# Reading a minibinder's interface with ribosome hibernation promoting factor

Our starting design is an 86-residue minibinder that sets a helix and a strand against a largely helical face of its target, the ribosome hibernation promoting factor of Phycisphaerales.

Target: MQIQVNPGDVDHSDAIETFVEEQVTHALRHHAEQVTRVEVHLRDMNGPKSGKDKRCMIEVRLAGHDPIAVEEDATSLYDAITKAAGKLQRAVQRKIERHEAHKSTP

Starting design: QKKKLSEEEERKLKRLLKIAGDFKALAEKFEELLKENRGDKEAKKLIEDFLGEAYVIFSKLFKENGGFLSFSLDGDSIEVDFYLNQ

Predicted structure:
């Protein structure tokens, strides 16, 4: 699985990159063979108004399906990543399981 | 009813539970520091950076035993999650 992490204007760190890669790999673990590309975009919006000034966007390309994109804002970059990965897992699972459940019964 | 585990599987499970427990105990200490330093943006970032570095180490050990370790930060609360045998 190829994961491209684009840190944008976020302070670069090996820990953040590792965390992203681990969360995304785990989120997609049951469908890894169908994943052709993952792009992750991190942003620090530095907003004076909102406590949720960290953003994680994940785009996944799936063989035989339209791409999926998810996005989460949070007060911590780690939280944004975790929430986006969870959202990604559910979105991918629903897309593929909808296709599979339609065909298989217990 | 639990599936019977091999000796190797039992050893890995014991290691995973210990690693998860140790990381959770560490996260609880970081959570205390976050609460003690509420409103201090620089302290918060430093604590988060240390937690991230600790995660890299613990997650590597966890993965070597067939597990997945994660955490989330919500304000000044830290939740640790883990998943066994994937």
């Amino acid at each position: 699985m190829q994961i491209q992490v684009n840190p944008g204007d976020v302070d670069h760190s090996d820990a953040i990159e590792t965390f992203v890669e681990e969360q995304v790999t785990h989120a997609l673990r049951h469908h890894a063979e169908q994943v052709t590309r993952v792009e992750v975009h991190l942003r620090d919006m530095n907003g004076p108004k909102s406590g949720k000034d960290k953003r994680c966007m994940i785009e996944v390309r799936l063989a035989g399906h339209d791409p999926i994109a998810v996005e989460e804002d949070a007060t911590s970059l780690y939280d944004a990543i975790t929430k986006a990965a969870g959202k990604l897992q559910r979105a991918v699972q629903r897309k593929i399981e909808r296709h599979e459940a339609h065909k298989s019964t217990p | 009813q639990k599936k019977k585990l091999s000796e190797e599987e039992e050893r890995k499970l014991k290691r995973l539970l210990k690693i998860a427990g140790d990381f959770k105990a560490l996260a609880e200490k970081f959570e205390e520091l976050l609460k003690e330093n509420r409103g201090d943006k620089e302290a918060k970032k430093l604590i988060e950076d240390f937690l991230g570095e600790a995660y890299v180490i613990f997650s590597k050990l966890f993965k070597e035993n067939g597990g997945f370790l994660s955490f989330s930060l919500d304000g000044d609360s830290i939740e640790v999650d883990f998943y066994l045998n994937q």

From the binder's second helix, Y55 lies against target F19, V56 meets target A15 and T18, and K63 forms a salt bridge with target E22. From its first strand, F68 covers target E22, Q23 and H26, while F71 reaches target F19 and Y78.

All structures and outcomes here are model predictions, untested by experiment. Each mutant is built on and compared with the incumbent, the best design so far. Residues are the binder's unless marked as the target's.

## The first strand and the helix beside it

Problem: L69 grazes target Q23, while F71 supplements its ring contacts with a backbone hydrogen bond to target T82. Does L69Q with F71L impair binding?

Solution: Yes, predicted binding is severely impaired, and the model cannot place the binder reliably. Leucine may fit the target's two aromatic rings less well, but a polar residue at 69 could also disturb the strand. We keep the starting design.

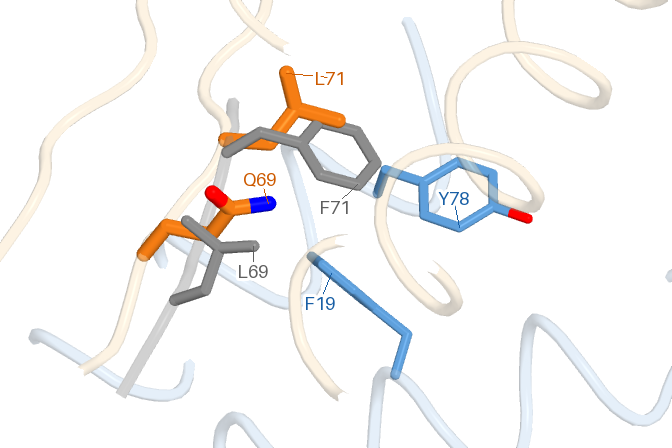
F71L and L69Q near target F19 and Y78, with old side chains gray, new ones orange and target residues blue. Only one of the repeated predictions is pictured each time, with dashes for its possible hydrogen bonds; some don't hold up in repeat predictions, and the text doesn't count them.

Problem: V56 touches target A15 and T18, and F68 spans target E22, Q23 and H26. Is V56I with F68A harmful or helpful?

Solution: Harmful, the model suggests, so neither change stays. I56 meets target D14 and A15, but A68 makes no lasting contact. A methyl group probably cannot replace a broad ring, though I56 may share the blame.

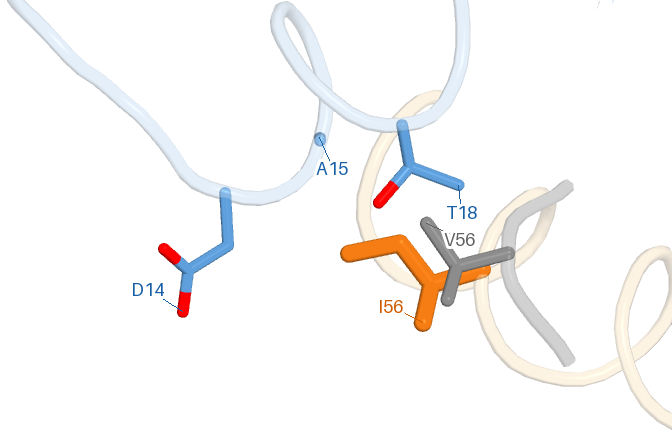
V56I beside target D14, A15 and T18.

Problem: K45, in the second helix, brushes target D11, and S72, in the first strand, rests on target T82. Does K45Y with S72K improve binding?

Solution: No, predicted binding is about the same, and the incumbent stays. Y45 packs against and hydrogen-bonds to target K54, while K72 still meets target T82. A new contact need not bring a net gain.

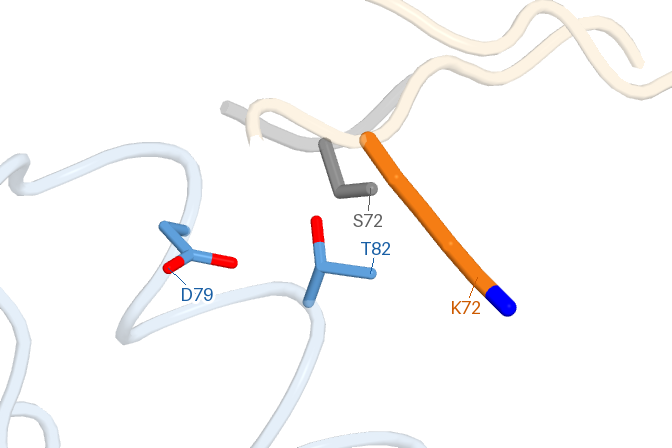
S72K with target D79 and T82.

Problem: Along the strand, S70 hydrogen-bonds to target Q23 and S72 touches target T82. Does enlarging both, through S70H and S72Y, impair binding?

Solution: Yes, computed binding suffers, and we keep the serines. H70 retains the hydrogen bond and packs against target Q23, while Y72 reaches target T82 and K83. These contacts do not explain the loss.

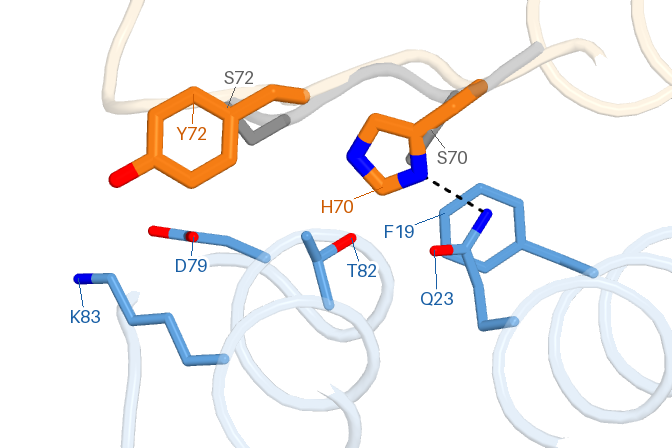
S70H and S72Y among target F19, Q23, D79, T82 and K83.

## The second helix and the chain's tail

Problem: Neither F50, in the second helix, nor the terminal Q86 holds a contact with the target. Is F50E with Q86N harmful or helpful?

Solution: Helpful, by prediction, and this mutant becomes the incumbent. Neither new residue steadily touches the target, so the benefit may be indirect, perhaps acting through the binder's own fold.

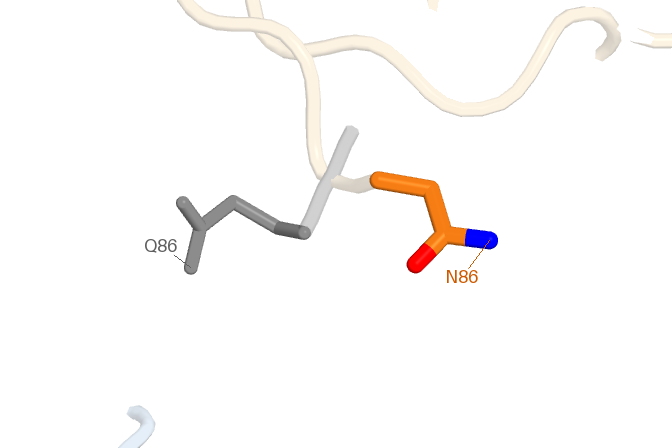
Q86N, with the old binder laid onto the new pose and no target residue close enough to draw.

Problem: In the same helix, K44 hydrogen-bonds to the backbone of target T75, and E53 skims target A15. Does K44I with E53D represent an improvement?

Solution: No, modelled binding is neither better nor worse, so we leave both behind. I44 loses its contact and D53 stays marginal. E48 gives up a hydrogen bond to target S76 while L73 gains a backbone bond there, so losses and gains may roughly cancel.

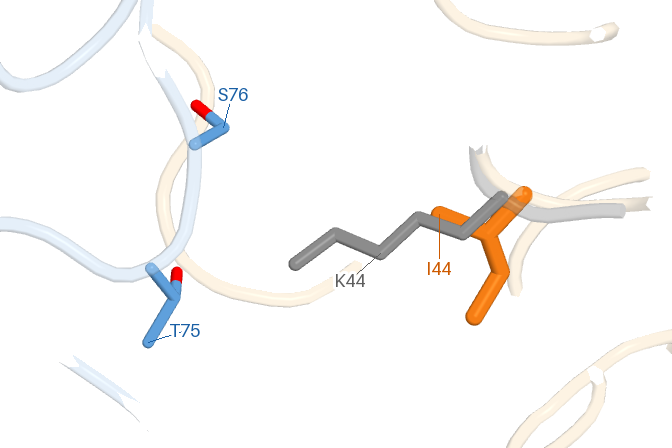
K44I near target T75 and S76.

Problem: S59 and L61 sit in the second helix without consistent target contacts. Do S59K and L61K impair binding?

Solution: Yes, binding is predicted to weaken, and the incumbent holds. K59 packs against target T18 and E22 and forms a salt bridge with the latter, but K63 loses its packing on that glutamate. The lysines may compete for one partner, or a charge replacing L61 may unsettle the fold.

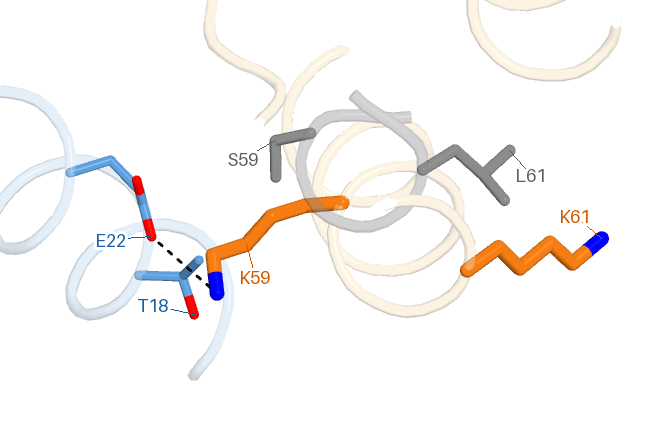
S59K and L61K with target T18 and E22.

Problem: E48 hydrogen-bonds to target S76 and leans on target Y78, while Y55, further along the helix, lies on target F19. Is E48A with Y55M harmful or helpful?

Solution: Very harmful in the model, which finds no dependable bound arrangement, so both are dropped. Alanine cannot make glutamate's hydrogen bond, and flexible methionine lacks tyrosine's flat ring. Either loss could be responsible.

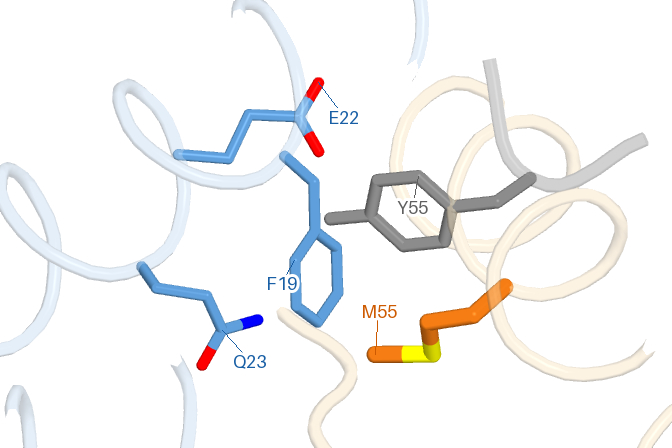
Y55M beside target F19, E22 and Q23.

Problem: F58, in the second helix, has no regular target partner, while Y83, in the second strand, touches target H26. Does F58Y with Y83A improve binding?

Solution: Yes, predicted binding improves, and both changes join the incumbent. Neither Y58 nor A83 holds a target contact, and F68 loses its packing on target E22. The contacts leave the gain unexplained, though the ring at 83 appears dispensable.

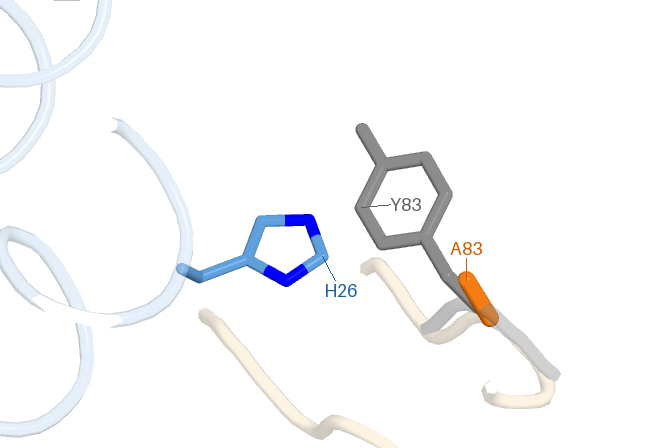
Y83A next to target H26.

## The end of the first strand

Problem: L73 rests against target S76, a loop residue, and F30, in the first helix, makes no lasting target contact. Does F30L with L73Y impair binding?

Solution: No, it improves computed binding, and we carry both forward. Y73 still packs against target S76 and adds backbone hydrogen bonds to target S76 and D79, while D74 gains one to target T75. F68 regains target E22, although Y55 loses a hydrogen bond to target Q23 and V56 leaves target T18. Tyrosine may seat this end of the strand better, though L30, still without a contact, could help indirectly.

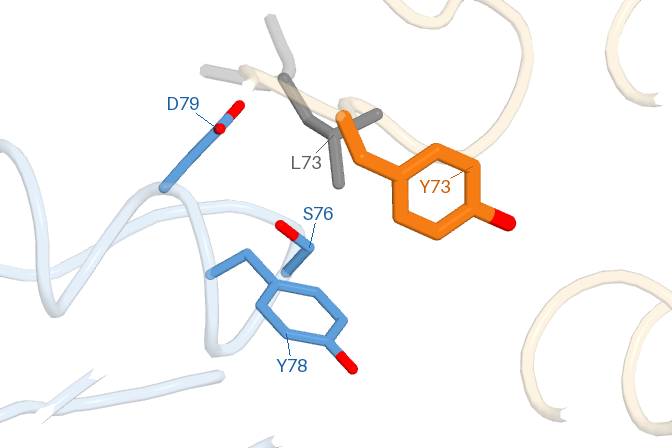
L73Y with target S76, Y78 and D79.

Problem: Y73 now engages target S76 and D79, whereas E8, in the first helix, has no steady partner on the target. Is E8K with the reversal Y73L harmful or helpful?

Solution: Harmful, according to the prediction, so the incumbent stands. L73 touches target S76, but the backbone bonds at 73 and 74 vanish, and K8 makes no lasting contact. K44 gains a bond to target T75 and Y55 gains contacts with target E22 and Q23, apparently without compensating.

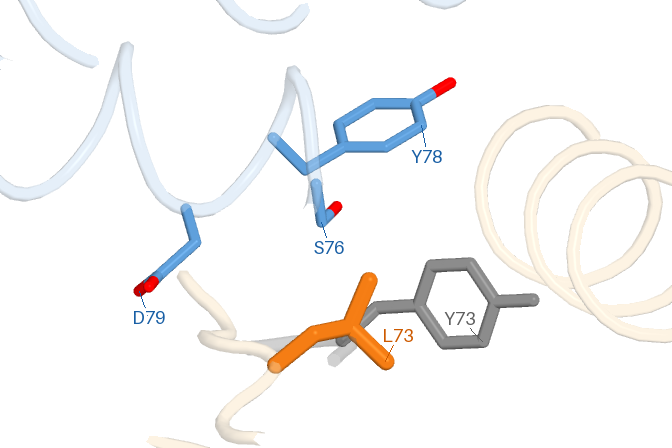
Y73L beside target S76, Y78 and D79.

Problem: Suppose Y73L, at that same contact with target S76 and D79, comes instead with E7K, at another first-helix position lacking a target partner. Is this mutant an improvement?

Solution: No, it is a predicted regression, and we discard it. L73 packs against target S76 and Y78, and K44, E48 and Y55 gain contacts, but the same backbone bonds disappear. K7 has no steady contact. The repetition points to tyrosine mattering at 73, although both mutants also reverse a charge.

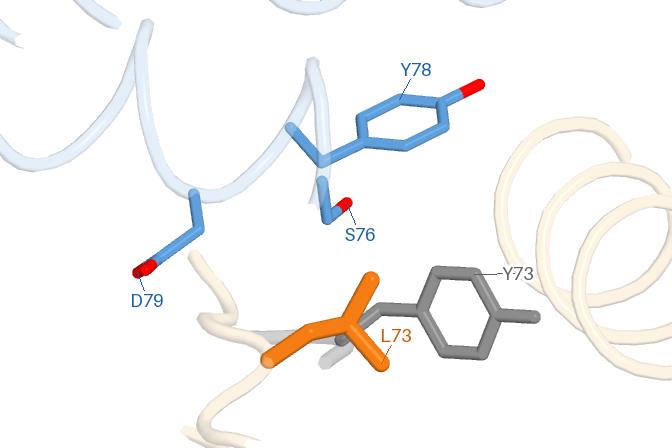
Y73L, in the mutant carrying E7K, near target S76, Y78 and D79.

## The aromatic contacts and the binder's loops

Problem: F68 lies across target E22, Q23 and H26, and N85, in the tail, hydrogen-bonds to that histidine. Does F68S with N85D impair binding?

Solution: Yes, expected binding falls sharply, and neither change is kept. S68 only grazes target E22, D85 loses its contact, and the bonds from S70 to target Q23 and from Y73 to target D79 disappear, though Y73 gains packing on target Y78. As with alanine, a small residue at 68 probably leaves this patch uncovered.

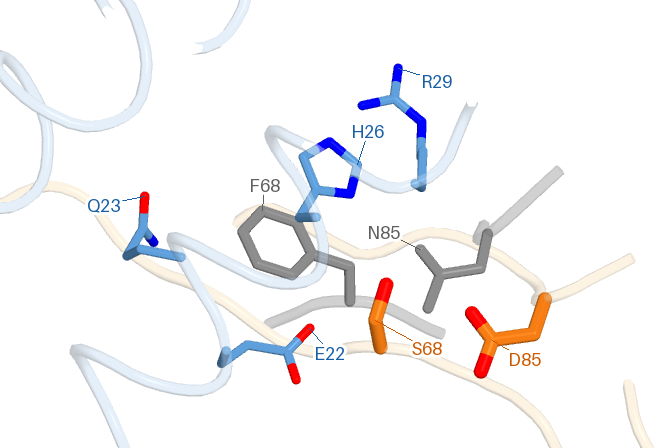
F68S and N85D among target E22, Q23, H26 and R29.

Problem: Y55 now rests on target T18 and F19, while the terminal N86 brushes target R29 and H30. Is Y55L with N86K harmful or helpful?

Solution: Strongly harmful, by prediction, with no trustworthy placement of the binder, so the incumbent remains. Leucine, like methionine, may be a poor substitute for a ring, and lysine could be repelled by target R29.

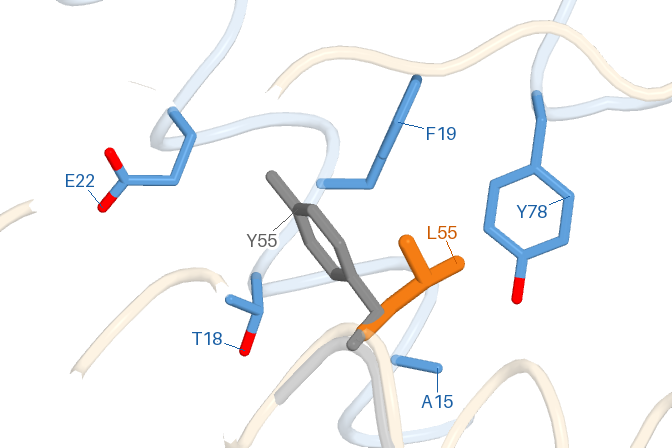
Y55L, with the mutant laid onto the earlier design's pose, near target A15, T18, F19, E22 and Y78.

Problem: F71 nestles against target F19 and Y78, and D74, in the following loop, makes a backbone hydrogen bond to target T75. Does F71L with D74L improve binding?

Solution: No, modelled binding is far worse, and we drop both. L71 keeps both aromatic partners and gains a backbone bond to target T82, while L74 loses its contact. Leucine at 71 may touch the same residues yet fit less snugly, or the loop change may do the damage.

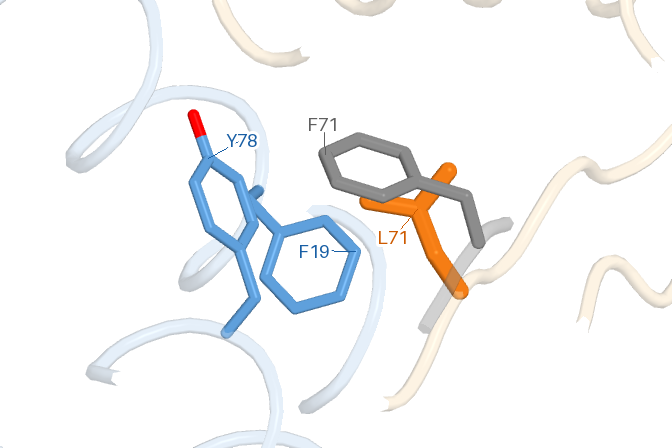
F71L against target F19 and Y78.

Problem: Y55 meets target T18 and F19 from the helix, and F71 meets target F19 and Y78 from the strand. Do Y55H and F71A impair binding?

Solution: Yes, predicted binding is greatly impaired, no reliable complex emerges, and the incumbent stays. A smaller, more polar ring and a lone methyl group probably strip away much of the packing around target F19.

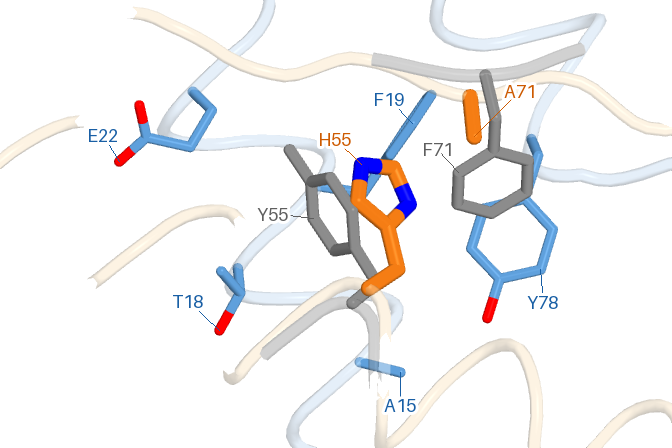
Y55H and F71A, with the mutant laid onto the earlier design's pose, near target A15, T18, F19, E22 and Y78.

## The whole interface

The best design carries F30L, F50E, F58Y, L73Y, Y83A and Q86N. It is predicted to bind far better than the start, with a confidently modelled interface.

Final design: QKKKLSEEEERKLKRLLKIAGDFKALAEKLEELLKENRGDKEAKKLIEDELGEAYVIYSKLFKENGGFLSFSYDGDSIEVDFALNN

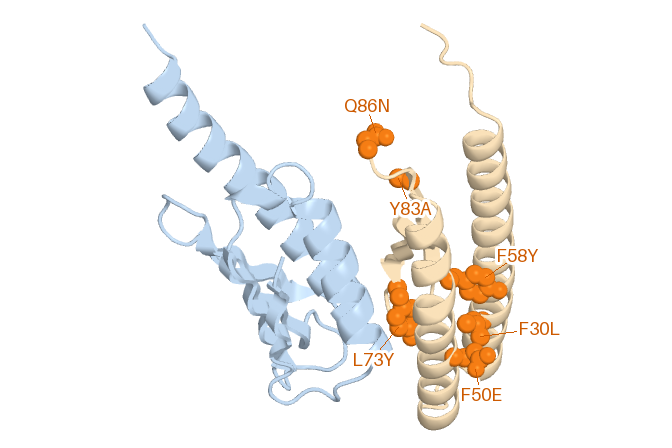
The final complex, with the target pale blue, the binder pale orange and side chains that differ from the start as orange spheres.

What, then, does this target want? The predictions favor large aromatic side chains: Y55 on target T18 and F19, F71 on target F19 and Y78, and F68 across target E22, Q23 and H26. They also favor tyrosine at 73, where it and D74 make backbone hydrogen bonds with target T75, S76 and D79. Around these, the best design keeps a compact V56 against target D14 and A15, a positive K63 against target E22, and small polar residues, S70 and N85, bonding to target Q23 and H26 respectively.

The predictions disfavor shrinking those rings, even to other hydrophobic side chains, enlarging positions 70 and 72 together, and placing lysines at both 59 and 61. Because the changes come in pairs, each single-position preference remains an inference, firmest at 55, 68, 71 and 73, where different mutants agree.